The target was a Rap1a immunity protein domain-containing protein from Pseudomonas, possibly represented here by a single domain. Its binding site was a largely hydrophobic surface of helices and adjoining loops, which the starting design, a nanobody, approached with all three of its complementarity-determining regions (CDRs). All structures and outcomes below were computed, and none has been tested experimentally.

Target sequence: MKAWIGATAIIGTLASGSAMALDGNGLLSSCQTTIKYSEGDKNVSAFDVGQCTGMVDGVEGAILVLNDSVTSNMKTCYPVAGTTNIQKARIVVKYLQEHPDQLHLPASMLTVIAYMGAFPCKK

Starting nanobody: QVQLVESGGGLVQAGGSLRLSCAASGIYFLLMVLAWYRQDPGKQRALVARIYFRDDTDYDDSVKGRFTISRDNAKNTVHLQMNSLKPEDTAVYYCNAFNEFTKQNYWGQGTQVTVSS

Predicted structure:
Amino acid sequence: MKAWIGATAIIGTLASGSAMALDGNGLLSSCQTTIKYSEGDKNVSAFDVGQCTGMVDGVEGAILVLNDSVTSNMKTCYPVAGTTNIQKARIVVKYLQEHPDQLHLPASMLTVIAYMGAFPCKK
Amino acid sequence: QVQLVESGGGLVQAGGSLRLSCAASGIYFLLMVLAWYRQDPGKQRALVARIYFRDDTDYDDSVKGRFTISRDNAKNTVHLQMNSLKPEDTAVYYCNAFNEFTKQNYWGQGTQVTVSS
Repeated sequence: MKAWIGATAIIGTLASGSAMALDGNGLLSSCQTTIKYSEGDKNVSAFDVGQCTGMVDGVEGAILVLNDSVTSNMKTCYPVAGTTNIQKARIVVKYLQEHPDQLHLPASMLTVIAYMGAFPCKK
Repeated sequence: QVQLVESGGGLVQAGGSLRLSCAASGIYFLLMVLAWYRQDPGKQRALVARIYFRDDTDYDDSVKGRFTISRDNAKNTVHLQMNSLKPEDTAVYYCNAFNEFTKQNYWGQGTQVTVSS
């Protein structure tokens, strides 16, 4: 008895939906969730916490690699003592809340801009 | 992928004013270093004014106190307010955007400024 018809021909179509890059709306939501988690709210999405912490940590790392290739007006000068991912999440949330007109823009770009604004270098 | 379109050039009498505008399209405008350059016939483009992310500015000495560069991040525009115009300010003016991270420059098509005596 061969029942090859159990192969549902529609299986592949569901994976073809558009993948959208994370924007400021998604980052704002993820980092607000991350801050709530840090403040004791355990009823949070682990995916949102991971997305926020990954973004804020990853962008910091990229800036540190690239800092020496730009002029001081474009550098980010992080505190010598370092920063926590929760501090960076708070910086990002503050920037995004202050600029609702930019929330459609890429999350990584908005994170760079938030850091450049929060941590200017002395001339 | 970044496109720049200048406007606001034209003919004006000495002592007059013009306001150049440059509209930018593209996602990365907020990160760009923005500038106005001028070009005289047979010469290379020369910096007139530049504005950085933190709104620090550079001006050519010949225009300090007369020209002001500004940016409007909500409208993706950069402006050059040109006051107390002189015949020697006559040139083609170009909008420039520079991404310091990728080292890419983007240029507009230019707008003519003519100052009659």

Residues are numbered sequentially along each chain, without an antibody numbering scheme. Every mutation was made in the binder, on the running best, which was initially the starting design.

## Step 1

Y28W+F53M+R54L altered CDR1 and CDR2. Y28 had rested on target M109, and F53 on target M74, I113 and M116. R54 had hydrogen-bonded to the target backbone at N73, K75 and M116, while lying against M116 and P120. Predicted affinity decreased sharply, and the variant could not be placed reliably. Leucine cannot form arginine's side-chain hydrogen bonds, but any of the three mutations could have been responsible.

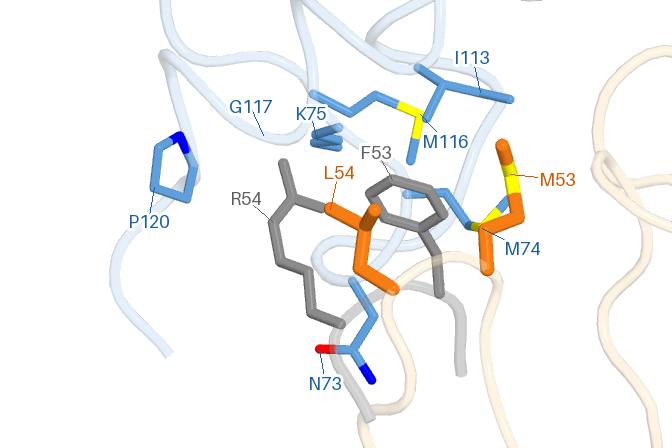
R54L and F53M near target N73, M74, K75, I113 and M116, with old side chains in gray, new ones in orange and target residues in blue. Dashes in these pictures mark polar contacts in a single prediction; the text counts only contacts that most of the models share.

## Step 2

I27M replaced a CDR1 residue that only grazed target P106 and M109. The variant underperformed in silico, and its binding mode was uncertain. Such marginal contacts hardly explained the loss, although the branched isoleucine may have helped to shape the loop.

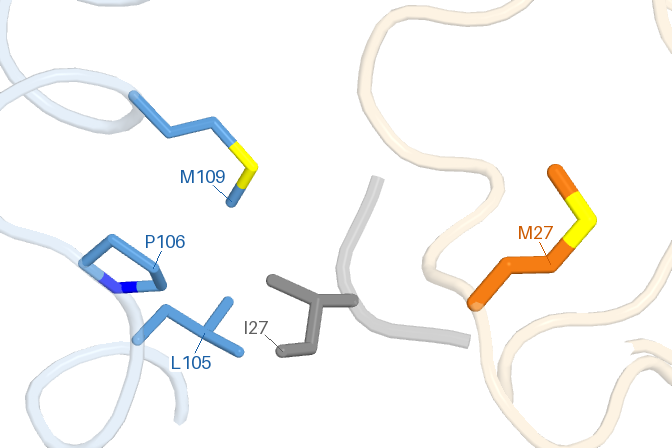
I27M, overlaid on the earlier design's pose, beside target L105, P106 and M109.

## Step 3

L30N+Y52N substituted asparagine for L30, which lay against target Q102 and I113, and for Y52, which lay against target N73. This design was expected to be a much weaker binder. No dependable complex emerged. A polar amide was plausibly a poor partner for target I113, though the two mutations were not separated.

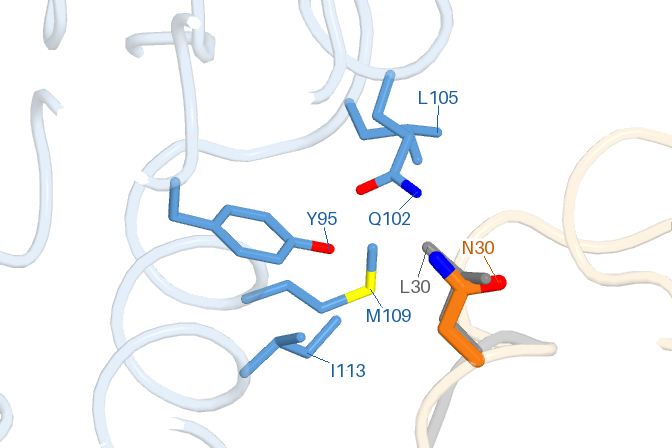
L30N, overlaid on the earlier design's pose, among target Q102, L105, M109 and I113.

## Step 4

F53P+R54K changed neighbouring CDR2 residues. F53 had covered target M74, I113 and M116, while R54 had bonded to the target backbone and touched M116 and P120. Predicted affinity increased, and the variant became the running best.

P53 kept the contacts with both target methionines, K54 touched M116 without the backbone bonds, and binder Y52 gained target M74. Since the mutated residues had lost contacts, the benefit may have come from proline restraining the loop in a suitable shape.

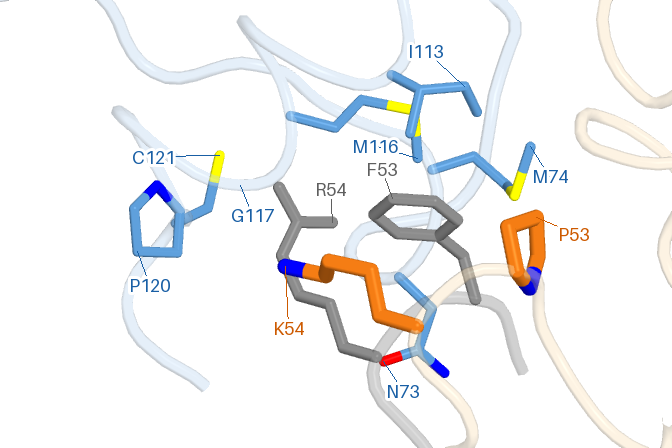
F53P and R54K beside target N73, M74, I113, M116 and P120.

## Step 5

I27Y+E100Y introduced tyrosines into CDR1 and CDR3. I27 had been touching target P106. E100 had lain along target V70, T71 and M74, hydrogen-bonding to both the backbone and side chain of T71. The variant underperformed badly in silico and had no well-defined placement. Losing the carboxylate that engaged T71 was a likely cost, although the bulkier residue at binder position 27 may have contributed.

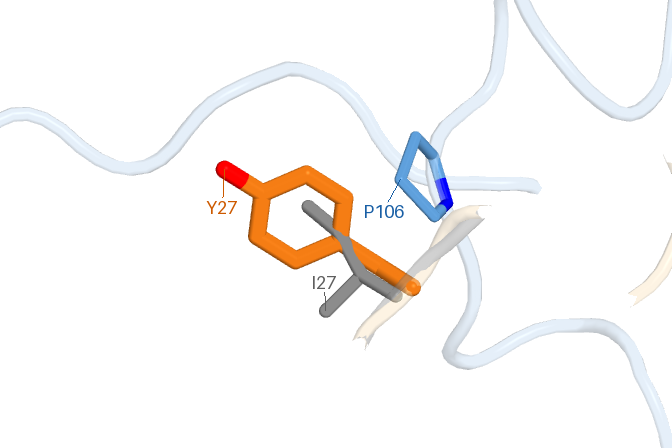
I27Y, overlaid on the earlier design's pose, next to target P106.

## Step 6

Y52Q exchanged the CDR2 ring that rested on target N73 and M74 for a flexible amide. A large decrease in predicted affinity followed, and the model could not settle on a complex. This single mutation showed that the position mattered, perhaps because a flat ring covers these target residues better than glutamine can.

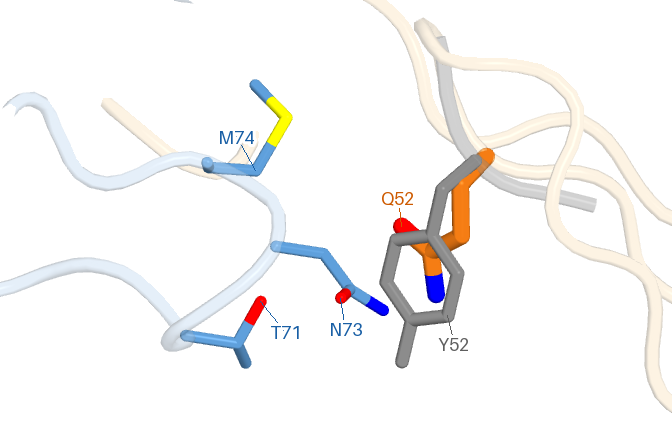
Y52Q beside target T71, N73 and M74.

## Step 7

F98N replaced a CDR3 phenylalanine that had no persistent contact with the target. The resulting design was expected to be a stronger binder and took over as the running best, carrying F53P+R54K+F98N. N98 also stayed clear of the target, but binder F101 now reached target V112. The effect was presumably indirect, with the smaller residue letting CDR3 settle differently.

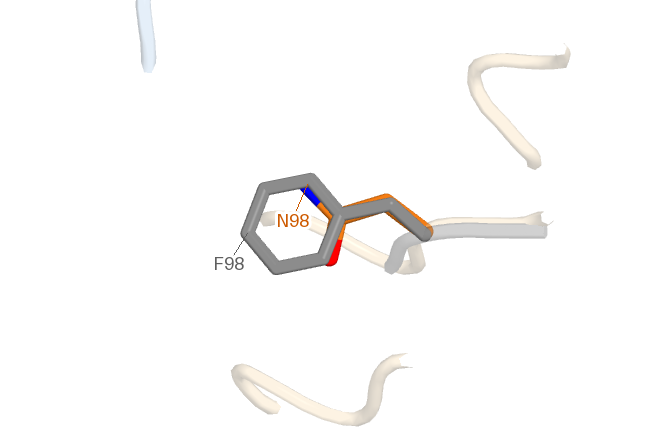
F98N, with no target residue close enough to be drawn.

## Step 8

L31G+F101M affected two hydrophobic contacts: L31 in CDR1 had rested on target M109, and F101 in CDR3 on target L66, V70, M74 and V112. In silico, the variant underperformed by a wide margin.

G31 only brushed target M74 and I113, and M101 retained V70 alone. Binder Y52 and E100 both lost target M74, while CDR1 shifted its contacts toward target L105 and L110. Reduced coverage of the hydrophobic surface probably explained the result, though the share of each mutation was unknown.

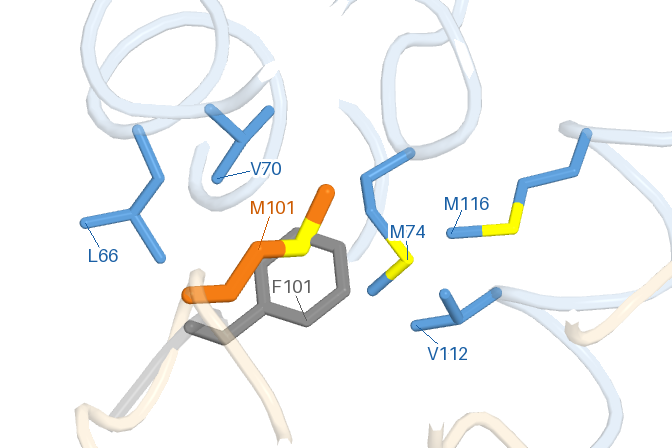
F101M among target L66, V70, M74, V112 and M116.

## Step 9

L31Q+P53V replaced L31, still against target M109, and P53, which sat on target M74 and M116. Predicted affinity fell steeply, with no trustworthy structure of the complex. Glutamine would bring a polar group to a nonpolar patch, and valine would remove proline's backbone constraint, so either could have been costly.

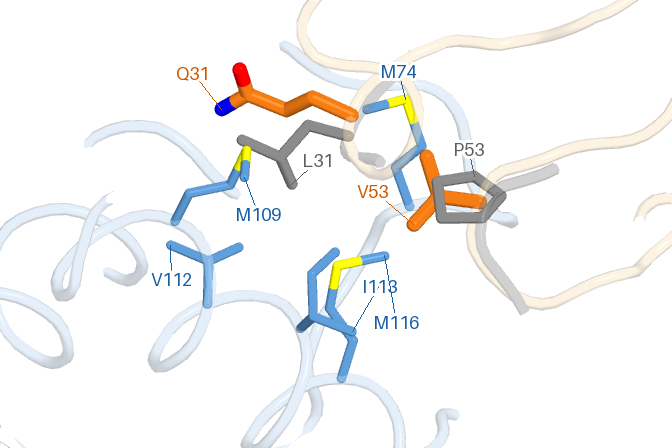
L31Q and P53V near target M74, M109, V112, I113 and M116.

## Step 10

D56Y+F101V+K103Y spanned CDR2 and CDR3. D56 had scarcely reached target N73, F101 had covered target L66, V70, M74 and V112, and K103 had hydrogen-bonded to the backbone of target S69. A far weaker binder was expected, and its position on the target was unresolved. Valine was probably too short to replace the phenyl ring, but the two tyrosines confounded that reading.

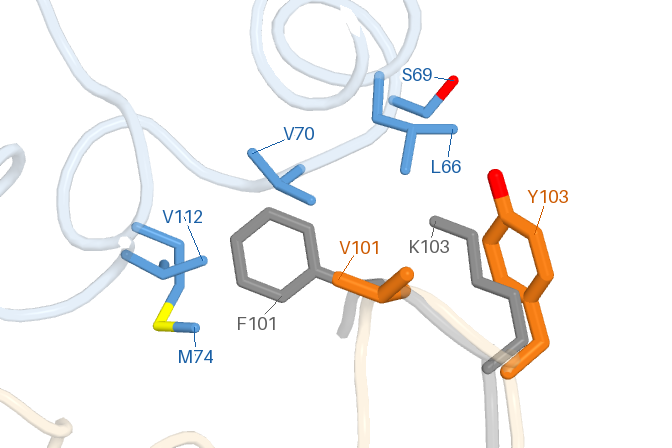
F101V and K103Y beside target L66, S69, V70, M74 and V112.

## Step 11

K54R restored the original arginine in place of a lysine lying against target M116 and G117. Predicted affinity was essentially unchanged, and the running best kept its lysine. R54 recovered its bonds to the target backbone at N73, K75 and M116, and its contact with P120, without a net benefit. The two basic residues thus appeared interchangeable, which pointed to proline as the likelier source of the gain in step 4.

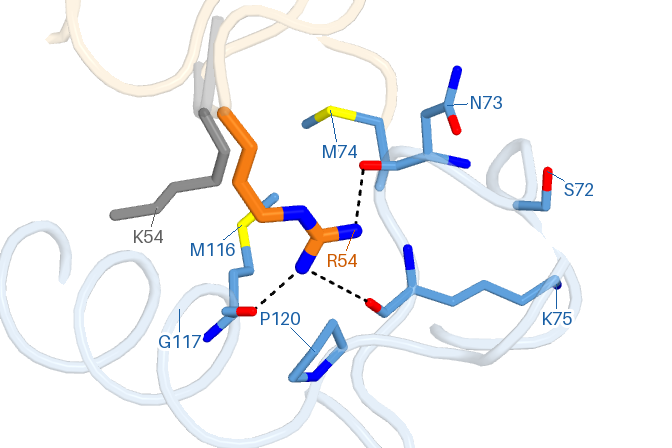
K54R near target N73, K75, M116, G117 and P120.

## Step 12

Y52N+K103V removed the ring on target N73 and M74 together with the lysine bonded to the backbone of target S69. This variant underperformed the running best in silico.

N52 touched and hydrogen-bonded to target N73 but missed M74, and V103 made no lasting contact. Binder K54 gained backbone bonds to target S72 and K75, apparently without making up for the losses. The new bond from N52 might explain why this decrease was milder than with glutamine.

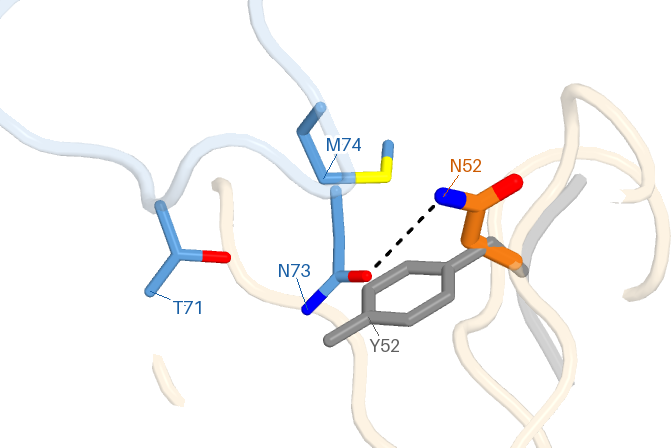
Y52N beside target T71, N73 and M74.

## Step 13

M32G+K54R+D55G placed glycines at a CDR1 and a CDR2 position that had no stable target contacts, and again replaced the lysine on target M116 and G117. The variant outperformed in silico and became the running best, with all three mutations carried forward.

Neither glycine engaged the target, and R54 formed the same bonds as in step 11. Binder Y28 gained target L105, L30 traded target Q102 for L110, and Y52 lost target M74. The same shifts had appeared in step 8, so they could not alone explain the improvement. Because K54R by itself had been neutral, one or both glycines probably helped, perhaps by easing the loop conformations.

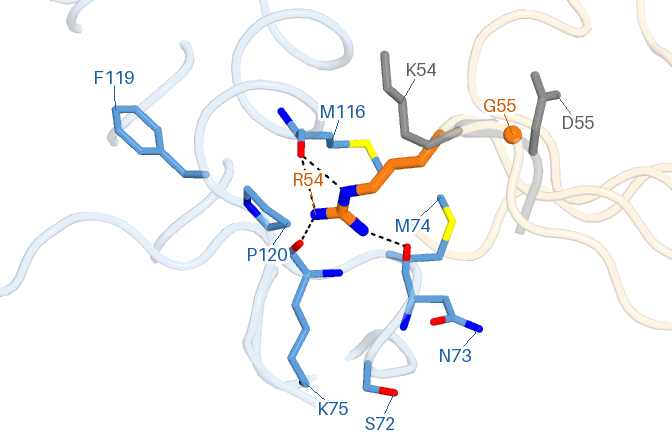
K54R and D55G near target S72, N73, K75, M116 and P120.

## Step 14

E100L put a nonpolar side chain in place of the glutamate that lay on target V70, T71 and M74 and hydrogen-bonded to T71. Predicted affinity decreased markedly, and no reliable binding mode was found. Leucine can offer hydrophobic contact but cannot accept hydrogen bonds, suggesting that the polar link to T71 was important.

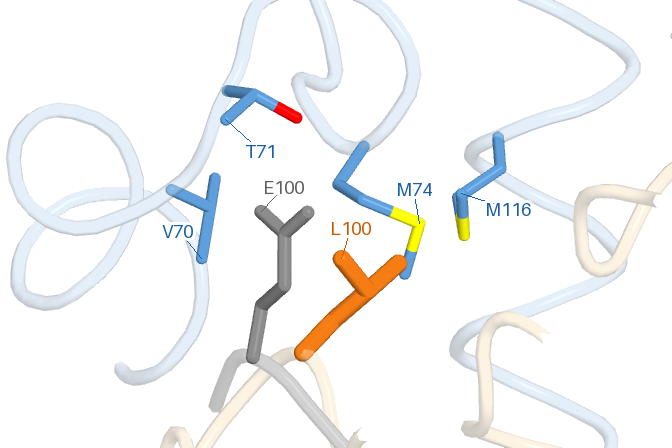
E100L, overlaid on the earlier design's pose, near target V70, T71, M74 and M116.

## Step 15

F101L substituted an aliphatic residue for the ring spanning target L66, V70, M74 and V112. The design was expected to be a weaker binder. L101 held L66 and V70 but reached neither M74 nor V112, and binder R54 lost target P120. Hydrophobicity alone seemed insufficient here, with the breadth of the ring needed to cover the patch.

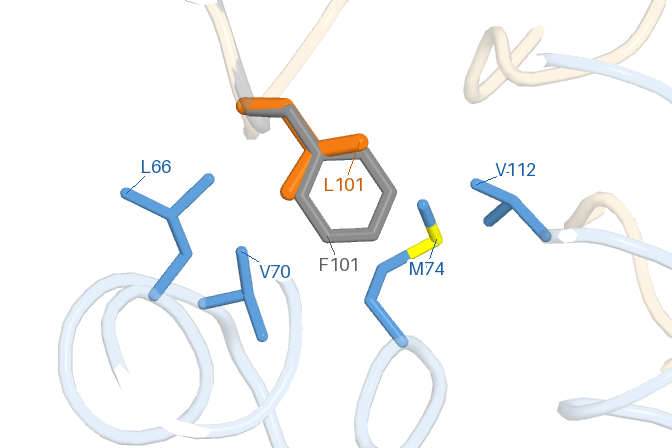
F101L among target L66, V70, M74 and V112.

## Step 16

E100D shortened the acidic residue on target V70, T71 and M74 by one methylene group. The variant performed about equally in silico, and the glutamate was retained. D100 preserved those contacts and both hydrogen bonds to T71, although binder R54 lost target P120 and F101 lost target V112. Set beside the leucine result, this suggested that the carboxylate mattered more than chain length.

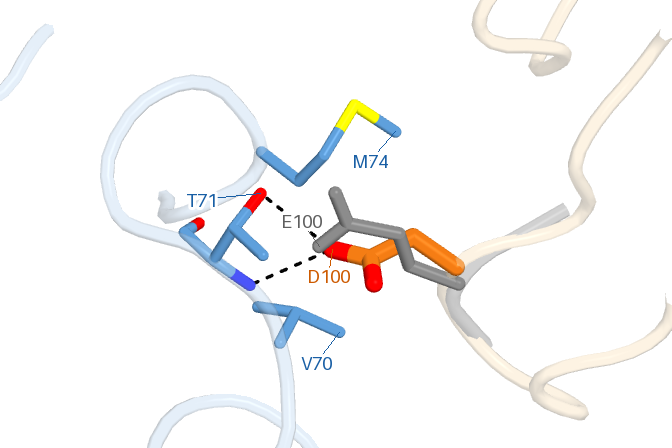
E100D beside target V70, T71 and M74.

## Step 17

L31W+Y52E replaced L31, by then nestled against target M109, V112 and I113, and Y52, which touched target N73. Predicted affinity dropped substantially, leaving the arrangement of the complex in doubt. Tryptophan may have been too large for the leucine's space, while glutamate removed a ring whose loss had already proved costly in step 6.

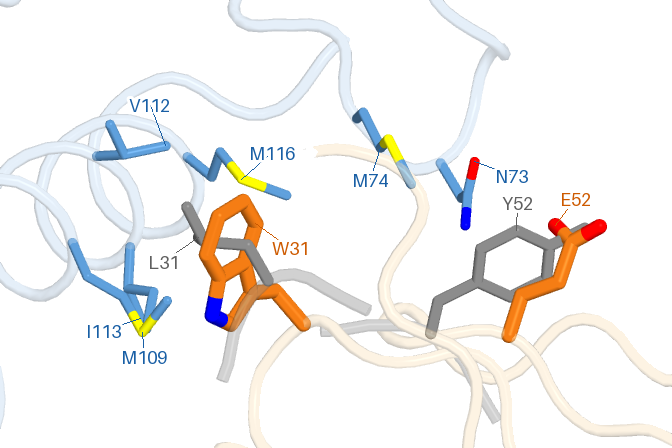
L31W and Y52E near target N73, M74, M109, V112 and I113.

## Step 18

P53I+R54I+D56H changed three CDR2 residues. P53 had sat on target M74 and M116, R54 had bonded to the target backbone at N73, K75 and M116, and D56 had only skimmed target N73. The variant was expected to be a considerably weaker binder and could not be positioned with confidence. Removing both the proline and the basic side chain was a plausible cause, though no mutation was isolated.

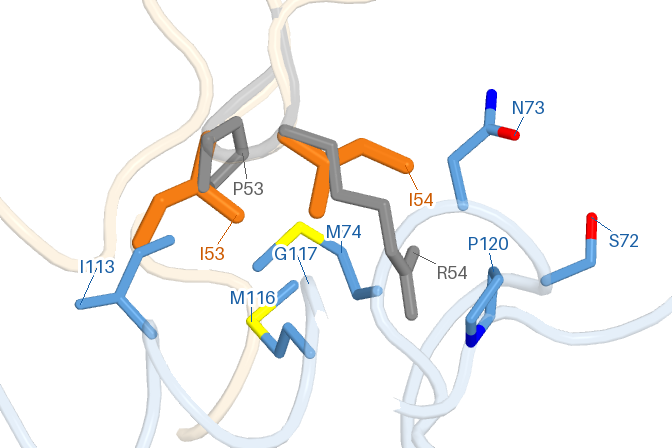
P53I and R54I, overlaid on the earlier design's pose, near target N73, M74, I113, M116 and P120.

## The best design and the preferences of the target

The best design overall came from step 13. It differed from the start by M32G+F53P+D55G+F98N, position 54 having returned to arginine. It far outperformed the starting nanobody in silico, and its interface was predicted with confidence.

Final nanobody: QVQLVESGGGLVQAGGSLRLSCAASGIYFLLGVLAWYRQDPGKQRALVARIYPRGDTDYDDSVKGRFTISRDNAKNTVHLQMNSLKPEDTAVYYCNANNEFTKQNYWGQGTQVTVSS

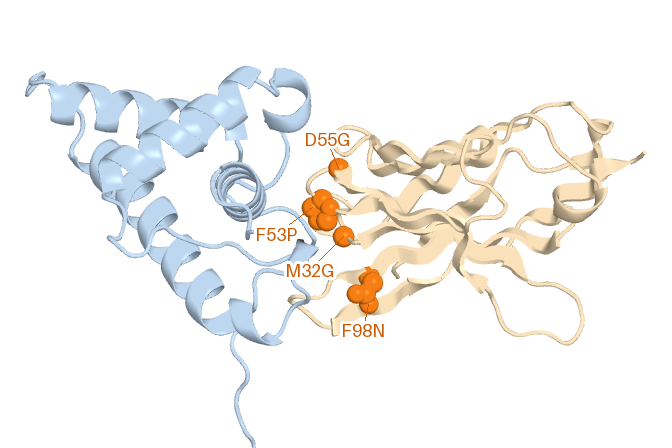
The final complex, with the target in pale blue, the binder in pale orange and the side chains that differ from the start as orange spheres.

The predictions favored hydrophobic coverage of the site by all three loops. In CDR1, binder Y28, L30 and L31 covered the target surface formed by L105, P106, M109, L110, V112 and I113, and isoleucine was preferred to methionine at position 27. CDR2 did best with tyrosine at 52 against target N73, proline at 53 on target M74 and M116, and either arginine or lysine at 54. CDR3 called for phenylalanine at 101 over target L66, V70 and M74, and an acid of either length at 100 to bond with target T71. Binder K103 added a bond to the backbone of target S69, although its value was never tested alone.

Smaller residues were favored at some binder positions outside the contact surface, clearly at 98 and probably at 32 or 55. The predictions argued against removing the rings at 52 and 101 or the carboxylate at 100. With less certainty, since these mutations came only in combination, they also disfavored a polar residue at 30, a tiny, polar or bulky one at 31, and an aliphatic one at 54.